# Mutating a nanobody against transcription initiation factor IIB

Target, transcription initiation factor IIB from Nitrososphaerota: MNIKKGDLAACYRLLVKELDLKIPVVDSVQNVARIASKIGLSEKTKRHAIDILRRAEETKISAGKNPMALAATALYISCVIMGEGHTQRDFAEAANITEVTIRNRYKGLFALIKD

Starting nanobody, numbered sequentially along its chain: QVQLQESGGGLVAAGGSLRLSCAASGNISDIFAMGWYRQAPGKERELVASIVSSRYPNYADSVKGRFTISRDNAKNTVYLAMASLKPEDTAVYYCAAATFDSIYTSVFDEEQYGYWGQGTQVTVSS

In silico complex, binder last:
């Protein structure tokens, strides 16, 4: 499939439709990208965080929770797993939330990647 | 509080295989990551392999392709399958666990592993 440069809106709509993505998952991708760009995280870490957030949406654990807080926490977990060496404070600052908020989400999101 | 018990060490000829086991007990729900470290005489302790849940293994370059870390969730046990063993693999092998309270930045940082087993000797004869 050839996708023309500059037609990102059409490509975005096609991806949402073709992949059956939920709107909260799509918003989570944008939040992950914003936070990861501020910190400079690898694509592998970003993709892993998106997978955590997809699972959170599927299991309704994300319901009623601040989307930026969920994204920051998923990225922190993923960053630790990948060994990229960033603190909870780094993610809290990038997402404009507190470290307490990340700690409050940590185990719940980690449970989604336990077998 | 987490307790770790290693088993499976021993003497093996070069080119041989061993399987180490590490059974975890206590507050196992607090565990973020488990791993194997080794220390040869006169050397610093080094990471061999780590695993988060059953899905995210990591390996030292020196053991990639020869060692496999795995986890049996039903038994709360982590394994290190060691193949193609070399005399350089001779060391005391330690099981270690990082909890949510001890992990901070990276599963590769030894100081973030708060619980350790007693060690099991692996000796590879030439």
């Amino acid at each position: 499939m050839n996708i023309k440069k500059g037609d990102l809106a059409a490509c975005y709509r096609l991806l949402v439709k073709e992949l059956d993505l939920k709107i909260p998952v799509v918003d989570s991708v944008q939040n992950v990208a914003r936070i990861a760009s501020k910190i400079g995280l690898s694509e592998k870490t970003k993709r892993h965080a998106i997978d955590i957030l997809r699972r959170a949406e599927e299991t309704k654990i994300s319901a009623g929770k601040n989307p930026m807080a969920l994204a920051a926490t998923a990225l922190y977990i993923s960053c630790v797993i990948m060994g990229e060496g960033h603190t909870q404070r780094d993610f809290a600052e990038a997402a404009n939330i507190t470290e307490v908020t990340i700690r409050n989400r940590y185990k719940g999101l980690f449970a989604l990647i336990k077998d | 509080q987490v307790q770790l018990q290693e088993s499976g060490g021993g003497l093996v000829a070069a080119g041989g295989s061993l399987r180490l086991s590490c059974a975890a007990s206590g507050n196992i729900s607090d565990i973020f990551a488990m791993g194997w470290y080794r220390q040869a005489p006169g050397k610093e302790r080094e990471l061999v392999a780590s695993i988060v849940s059953s899905r995210y293994p990591n390996y030292a370059d020196s053991v990639k392709g020869r060692f496999t870390i795995s986890r049996d969730n039903a038994k709360n046990t982590v394994y290190l399958a060691m193949a193609s063993l070399k005399p350089e693999d001779t060391a005391v092998y330690y099981c270690a666990a990082a909890t949510f309270d001890s992990i901070y930045t990276s599963v590769f940082d030894e100081e973030q592993y708060g619980y350790w087993g007693q060690g099991t000797q692996v000796t590879v004869s030439s």

All structures and binding effects described here were computed, not measured.

## Candidate 1

With R55->Y + Y56->K engineered into the binder, the target was predicted to find it a far looser partner. In the baseline, initially the starting nanobody, CDR2's R55 formed a salt bridge with target D115, while Y56 hydrogen-bonded to target H48 and lay against target I81 and I113. The candidate could not be placed reliably, leaving each mutation's role unclear.

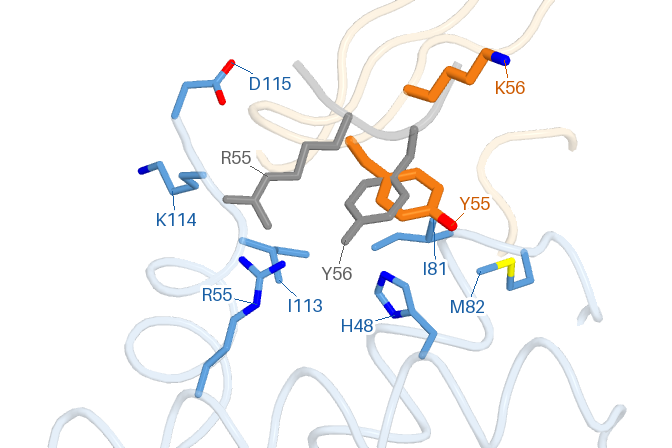
R55->Y + Y56->K near target H48, I81, I113 and D115, with old side chains gray, new ones orange and target residues blue. Throughout, dashed lines are the polar contacts of just the one model drawn; the text follows the consensus of the predictions, so the two can differ.

## Candidate 2

As a result of I103->P + T105->R, much predicted affinity was lost. In CDR3, proline gave up I103's contact with target V80. Arginine gained a backbone hydrogen bond to target Y76 but, of T105's partners in the target's G85, H86 and T87 loop, kept only T87. Either a stiffer backbone or a longer side chain may have unsettled CDR3.

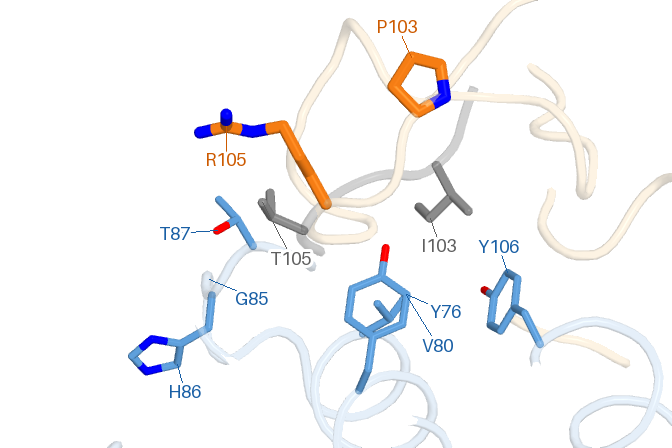
I103->P + T105->R near target Y76, V80, G85, H86 and T87.

## Candidate 3

Consider V52->I + S54->I + I103->V, which badly hurt predicted binding. Binder position 52 still met target I81 and F110, but I54 offered target D115 only a nonpolar surface in place of serine's hydrogen bond, and the shorter V103 left target V80. The binder's R55 also lost its salt bridge. New CDR2 hydrogen bonds to the target backbone apparently did not compensate.

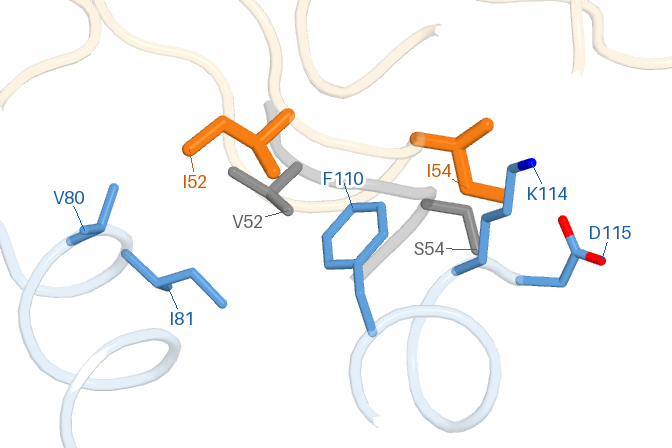
V52->I + S54->I near target I81, F110 and D115.

## Candidate 4

With T105->I included, the binder was predicted to fall far short of the baseline, and no trustworthy bound structure emerged. Threonine had rested against target G85, H86 and T87. Isoleucine is similarly branched but larger and lacks the hydroxyl, suggesting that this loop suits a small, polar neighbor.

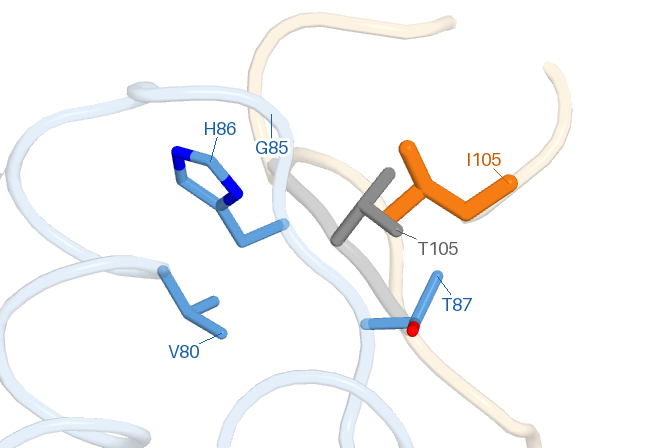
T105->I near target G85, H86 and T87.

## Candidate 5

The F32->I + I103->A substitutions sharply reduced predicted affinity. CDR1's F32 had spanned a hydrophobic patch formed by target V80, I81, Y106 and F110, whereas isoleucine reached only F110. The binder's A103 touched target R103 instead of V80, and its residues 104 and 105 lost contacts with the target loop. Both mutations removed nonpolar bulk, so either could have been responsible.

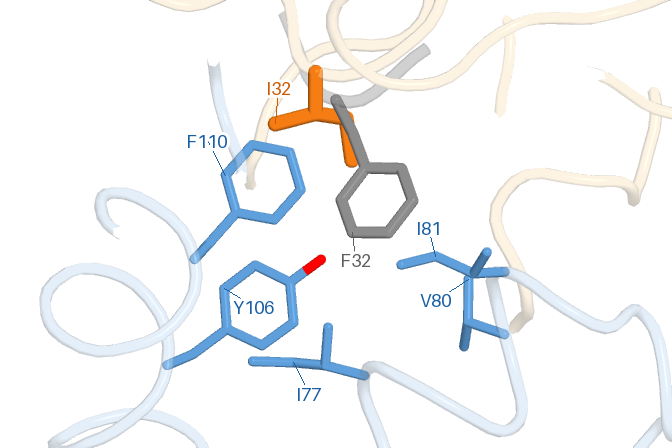
F32->I near target V80, I81, Y106 and F110.

## Candidate 6

Applied to the baseline, Y56->W + Y104->N disfavored predicted binding. Tryptophan stayed against target H48, I81 and I113 but lacked tyrosine's hydrogen bond to H48. Asparagine preserved the backbone hydrogen bond to target Y76 while losing touch with target T87. The binder's F32 and V107 also slipped from target I81 and V80, respectively, hinting at a poorer hydrophobic fit.

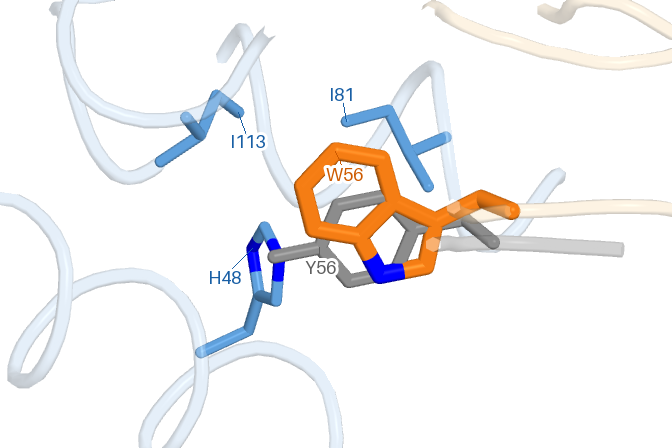
Y56->W near target H48, I81 and I113.

## Candidate 7

Once Y104->I was built in, the target was expected to find the binder a looser partner. The backbone hydrogen bond to target Y76 survived, but the side chain moved from target T87 to V80. Meanwhile, binder I103 lost target V80 and binder F32 lost target I81, so the new contact may have come at the expense of existing ones.

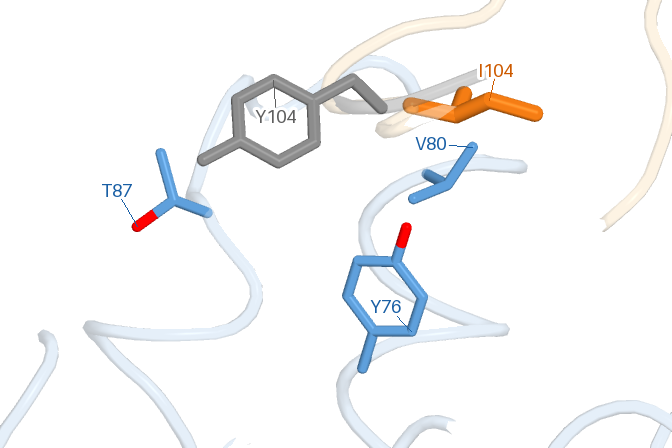
Y104->I near target Y76, V80 and T87.

## Candidate 8

As a result of F32->Y, computed affinity dropped steeply, and the binder had no dependable position on the target. Tyrosine adds only a hydroxyl to the ring that sat among target V80, I81, Y106 and F110. That patch may have lacked either room or a hydrogen-bonding partner for it.

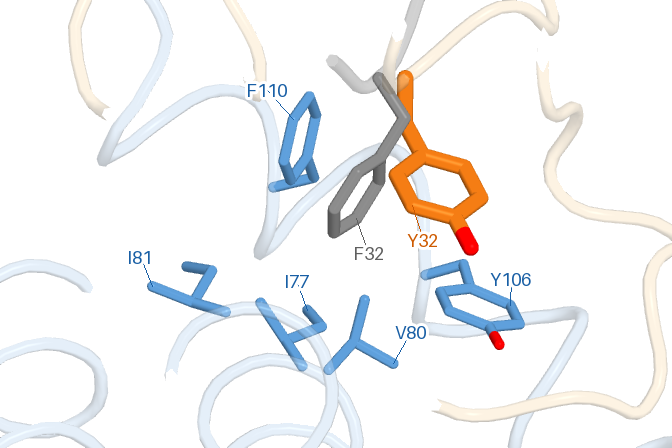
F32->Y near target V80, I81, Y106 and F110.

## Candidate 9

Consider Y56->I + V107->I, which helped predicted binding and became the new baseline. I56 gave up target H48 but remained against target I81 and I113. Binder I107 kept valine's contacts with target V80 and I81, including the backbone-to-backbone hydrogen bond with V80.

Binder S54 lost its hydrogen bond to target D115, and binder R55 swapped its salt bridge for a bond to that residue's backbone. A snugger aliphatic fit around target I81 may have outweighed these losses, though neither mutation was tested alone.

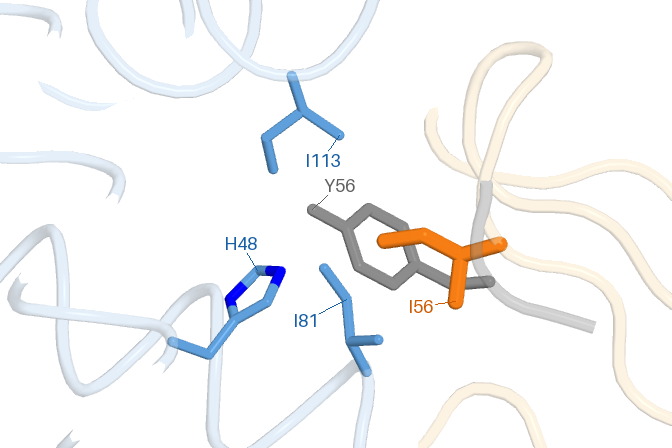
Y56->I near target H48, I81 and I113.

## Candidate 10

Carrying F32->L, the binder was expected to trail the new baseline by a wide margin. Leucine retained only target F110 from the hydrophobic patch, while binder V52 lost target F110 and binder I56 lost target I81. Hydrophobicity alone seemed insufficient: the broad, flat ring probably also helped seat CDR2.

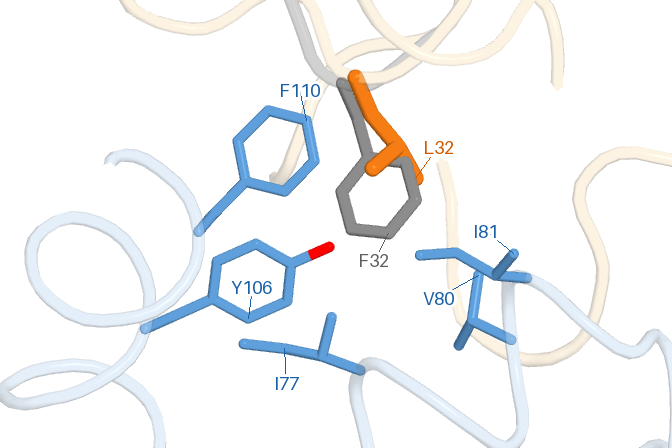
F32->L near target V80, I81, Y106 and F110.

## Candidate 11

The Y104->I substitution enhanced predicted affinity this time and was carried forward. Isoleucine again kept the backbone hydrogen bond to target Y76 and lost target T87, and binder R55 regained its salt bridge with target D115 in place of the backbone bond.

Unlike in candidate 7, I104 did not settle against target V80, and binder F32 and I103 kept their contacts. The backgrounds differed only at binder positions 56 and 107, showing that a mutation's predicted effect can reverse with its context.

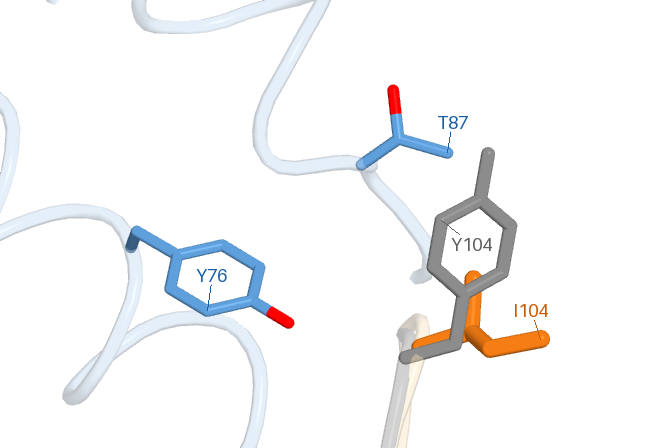
Y104->I near target Y76 and T87.

## Candidate 12

Applied to the baseline, S54->R + P57->I + E111->S favored predicted binding, and all three were retained. S54 had only grazed target D115, whereas R54 lay against it and made a backbone hydrogen bond to it. The salt bridge with D115 passed from binder R55 to R71 in the framework.

Binder positions 57 and 111 had no consistent target contact before or after. Better engagement of the acidic D115 was a plausible cause, but indirect effects from those two could not be excluded.

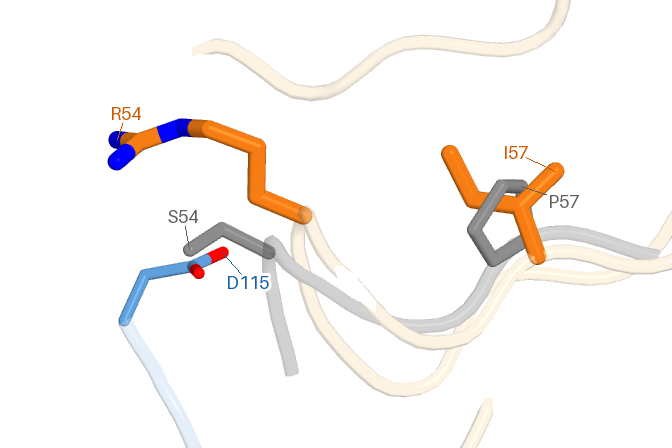
S54->R + P57->I, shown with target D115.

## Candidate 13

With V52->F + F100->W + S106->N engineered in, the target was predicted to find the binder a much looser partner. F52 only brushed target I81 and F110, where valine had nestled. W100 kept target Y106 and F110 and reached target Y76 and I77, but left target K107. Binder N106 leaned on target G83.

Despite new CDR3 hydrogen bonds, binder F32 lost target Y106, and binder R54 and R71 lost their bonds to target D115. The larger side chains may have pushed the interface out of alignment.

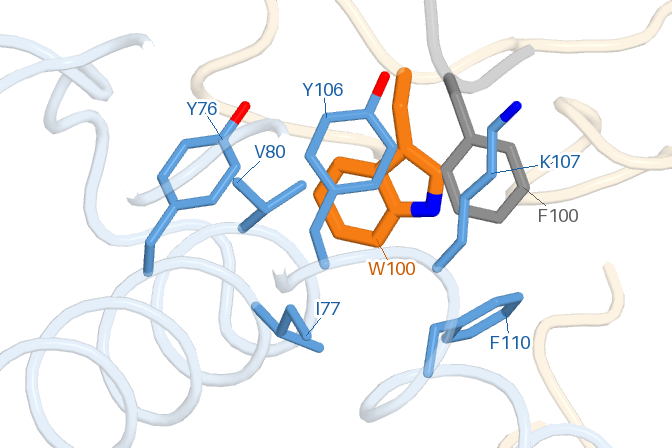
F100->W near target Y76, I77, Y106, K107 and F110.

## Candidate 14

As a result of F32->P + F108->D, a great deal of predicted affinity was lost, and no convincing complex was obtained. Proline removed the ring from the hydrophobic patch, while aspartate introduced a charge where F108 had rested against target M82 and G83. Either could have been costly.

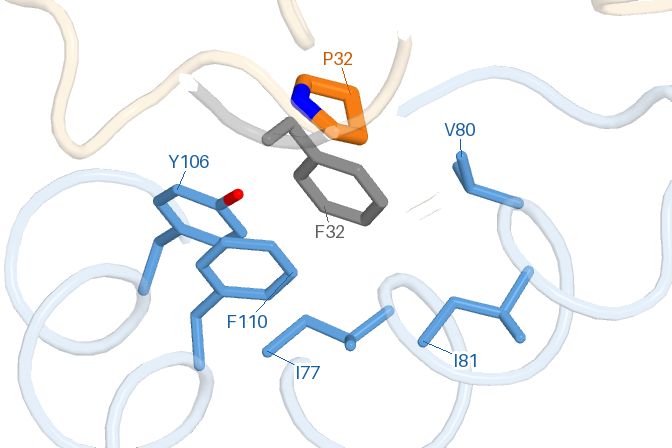
F32->P near target V80, I81, Y106 and F110.

## Candidate 15

Consider S53->K + R54->H + F100->E, which severely hurt predicted binding and left the binder's placement uncertain. S53 had hydrogen-bonded to the backbone of target I113 beside target K114, a charge that might repel lysine. R54 had engaged target D115, and F100 had covered target Y106, K107 and F110, a largely aromatic surface probably ill suited to glutamate.

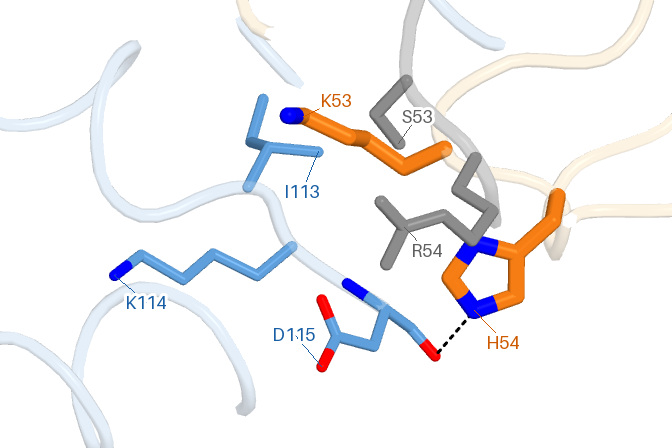
S53->K + R54->H near target I113, K114 and D115.

## Candidate 16

With F32->S + F100->Y + I104->S included, the binder was predicted to underperform the baseline greatly. Y100 kept phenylalanine's contacts and added a hydrogen bond to target K114, and S104 kept the backbone bond to target Y76. S32, however, retained only target F110, and binder V52 shifted from target I81 to I113. Losing the ring at position 32 was the likeliest cause, though it was not isolated.

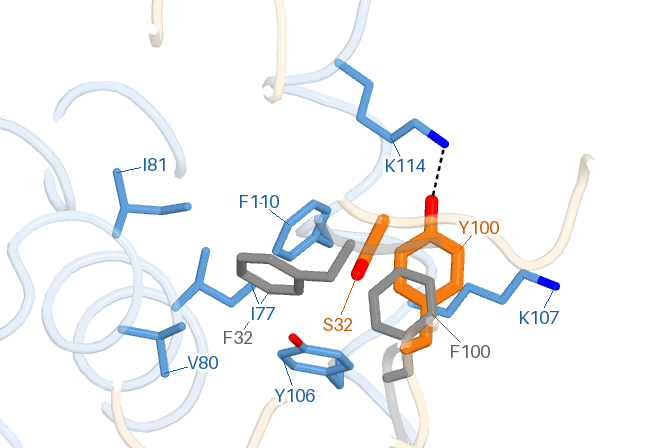
F32->S + F100->Y near target V80, I81, Y106, K107, F110 and K114.

## Candidate 17

The F32->G substitution greatly reduced predicted affinity. Without a side chain, position 32 only skimmed target F110 and K114. Binder V52, F100 and I103 lost target I81, Y106 and V80, respectively, which suggested that F32 helped hold the other binding loops in place.

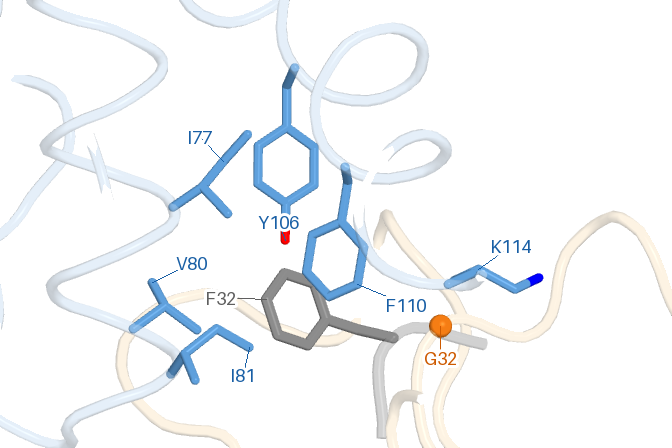
F32->G near target V80, I81, Y106, F110 and K114.

## What the predictions favor

Candidate 12 was the best overall, with a confidently modelled interface and far better predicted binding than the starting nanobody. It carried S54->R + Y56->I + P57->I + Y104->I + V107->I + E111->S.

Final sequence: QVQLQESGGGLVAAGGSLRLSCAASGNISDIFAMGWYRQAPGKERELVASIVSRRIINYADSVKGRFTISRDNAKNTVYLAMASLKPEDTAVYYCAAATFDSIITSIFDESQYGYWGQGTQVTVSS

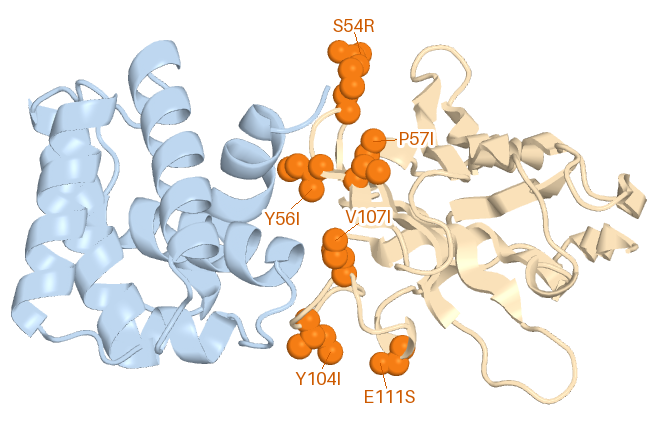
The whole final complex, with the target pale blue, the binder pale orange and side chains that differ from the start as orange spheres.

Above all, the predictions favored phenylalanine at binder position 32, against target V80, I81, Y106 and F110. Tyrosine, leucine and glycine each fared far worse as single mutations. Around it, the best design placed aliphatic side chains at 52, 56, 103 and 107, and phenylalanines at 100 and 108, although the evidence there came from combined mutations. Binder position 105 favored a small, polar threonine beside the target's G85 to T87 loop.

Polar contacts framed this core in the model. Binder D30 paired with target K107, binder S53 bonded to the backbone of target I113, and binder R54 and R71 engaged target D115. The binder's backbone at 104 and 107 bonded to target Y76 and V80, with the better side chain at 104 depending on context.

The predictions argued against replacing binder F32 or enlarging T105 and, more tentatively, against shortening I103, adding bulk at 52 or putting acids at 100 or 108. New hydrogen bonds did not rescue candidates whose hydrophobic core had been disturbed.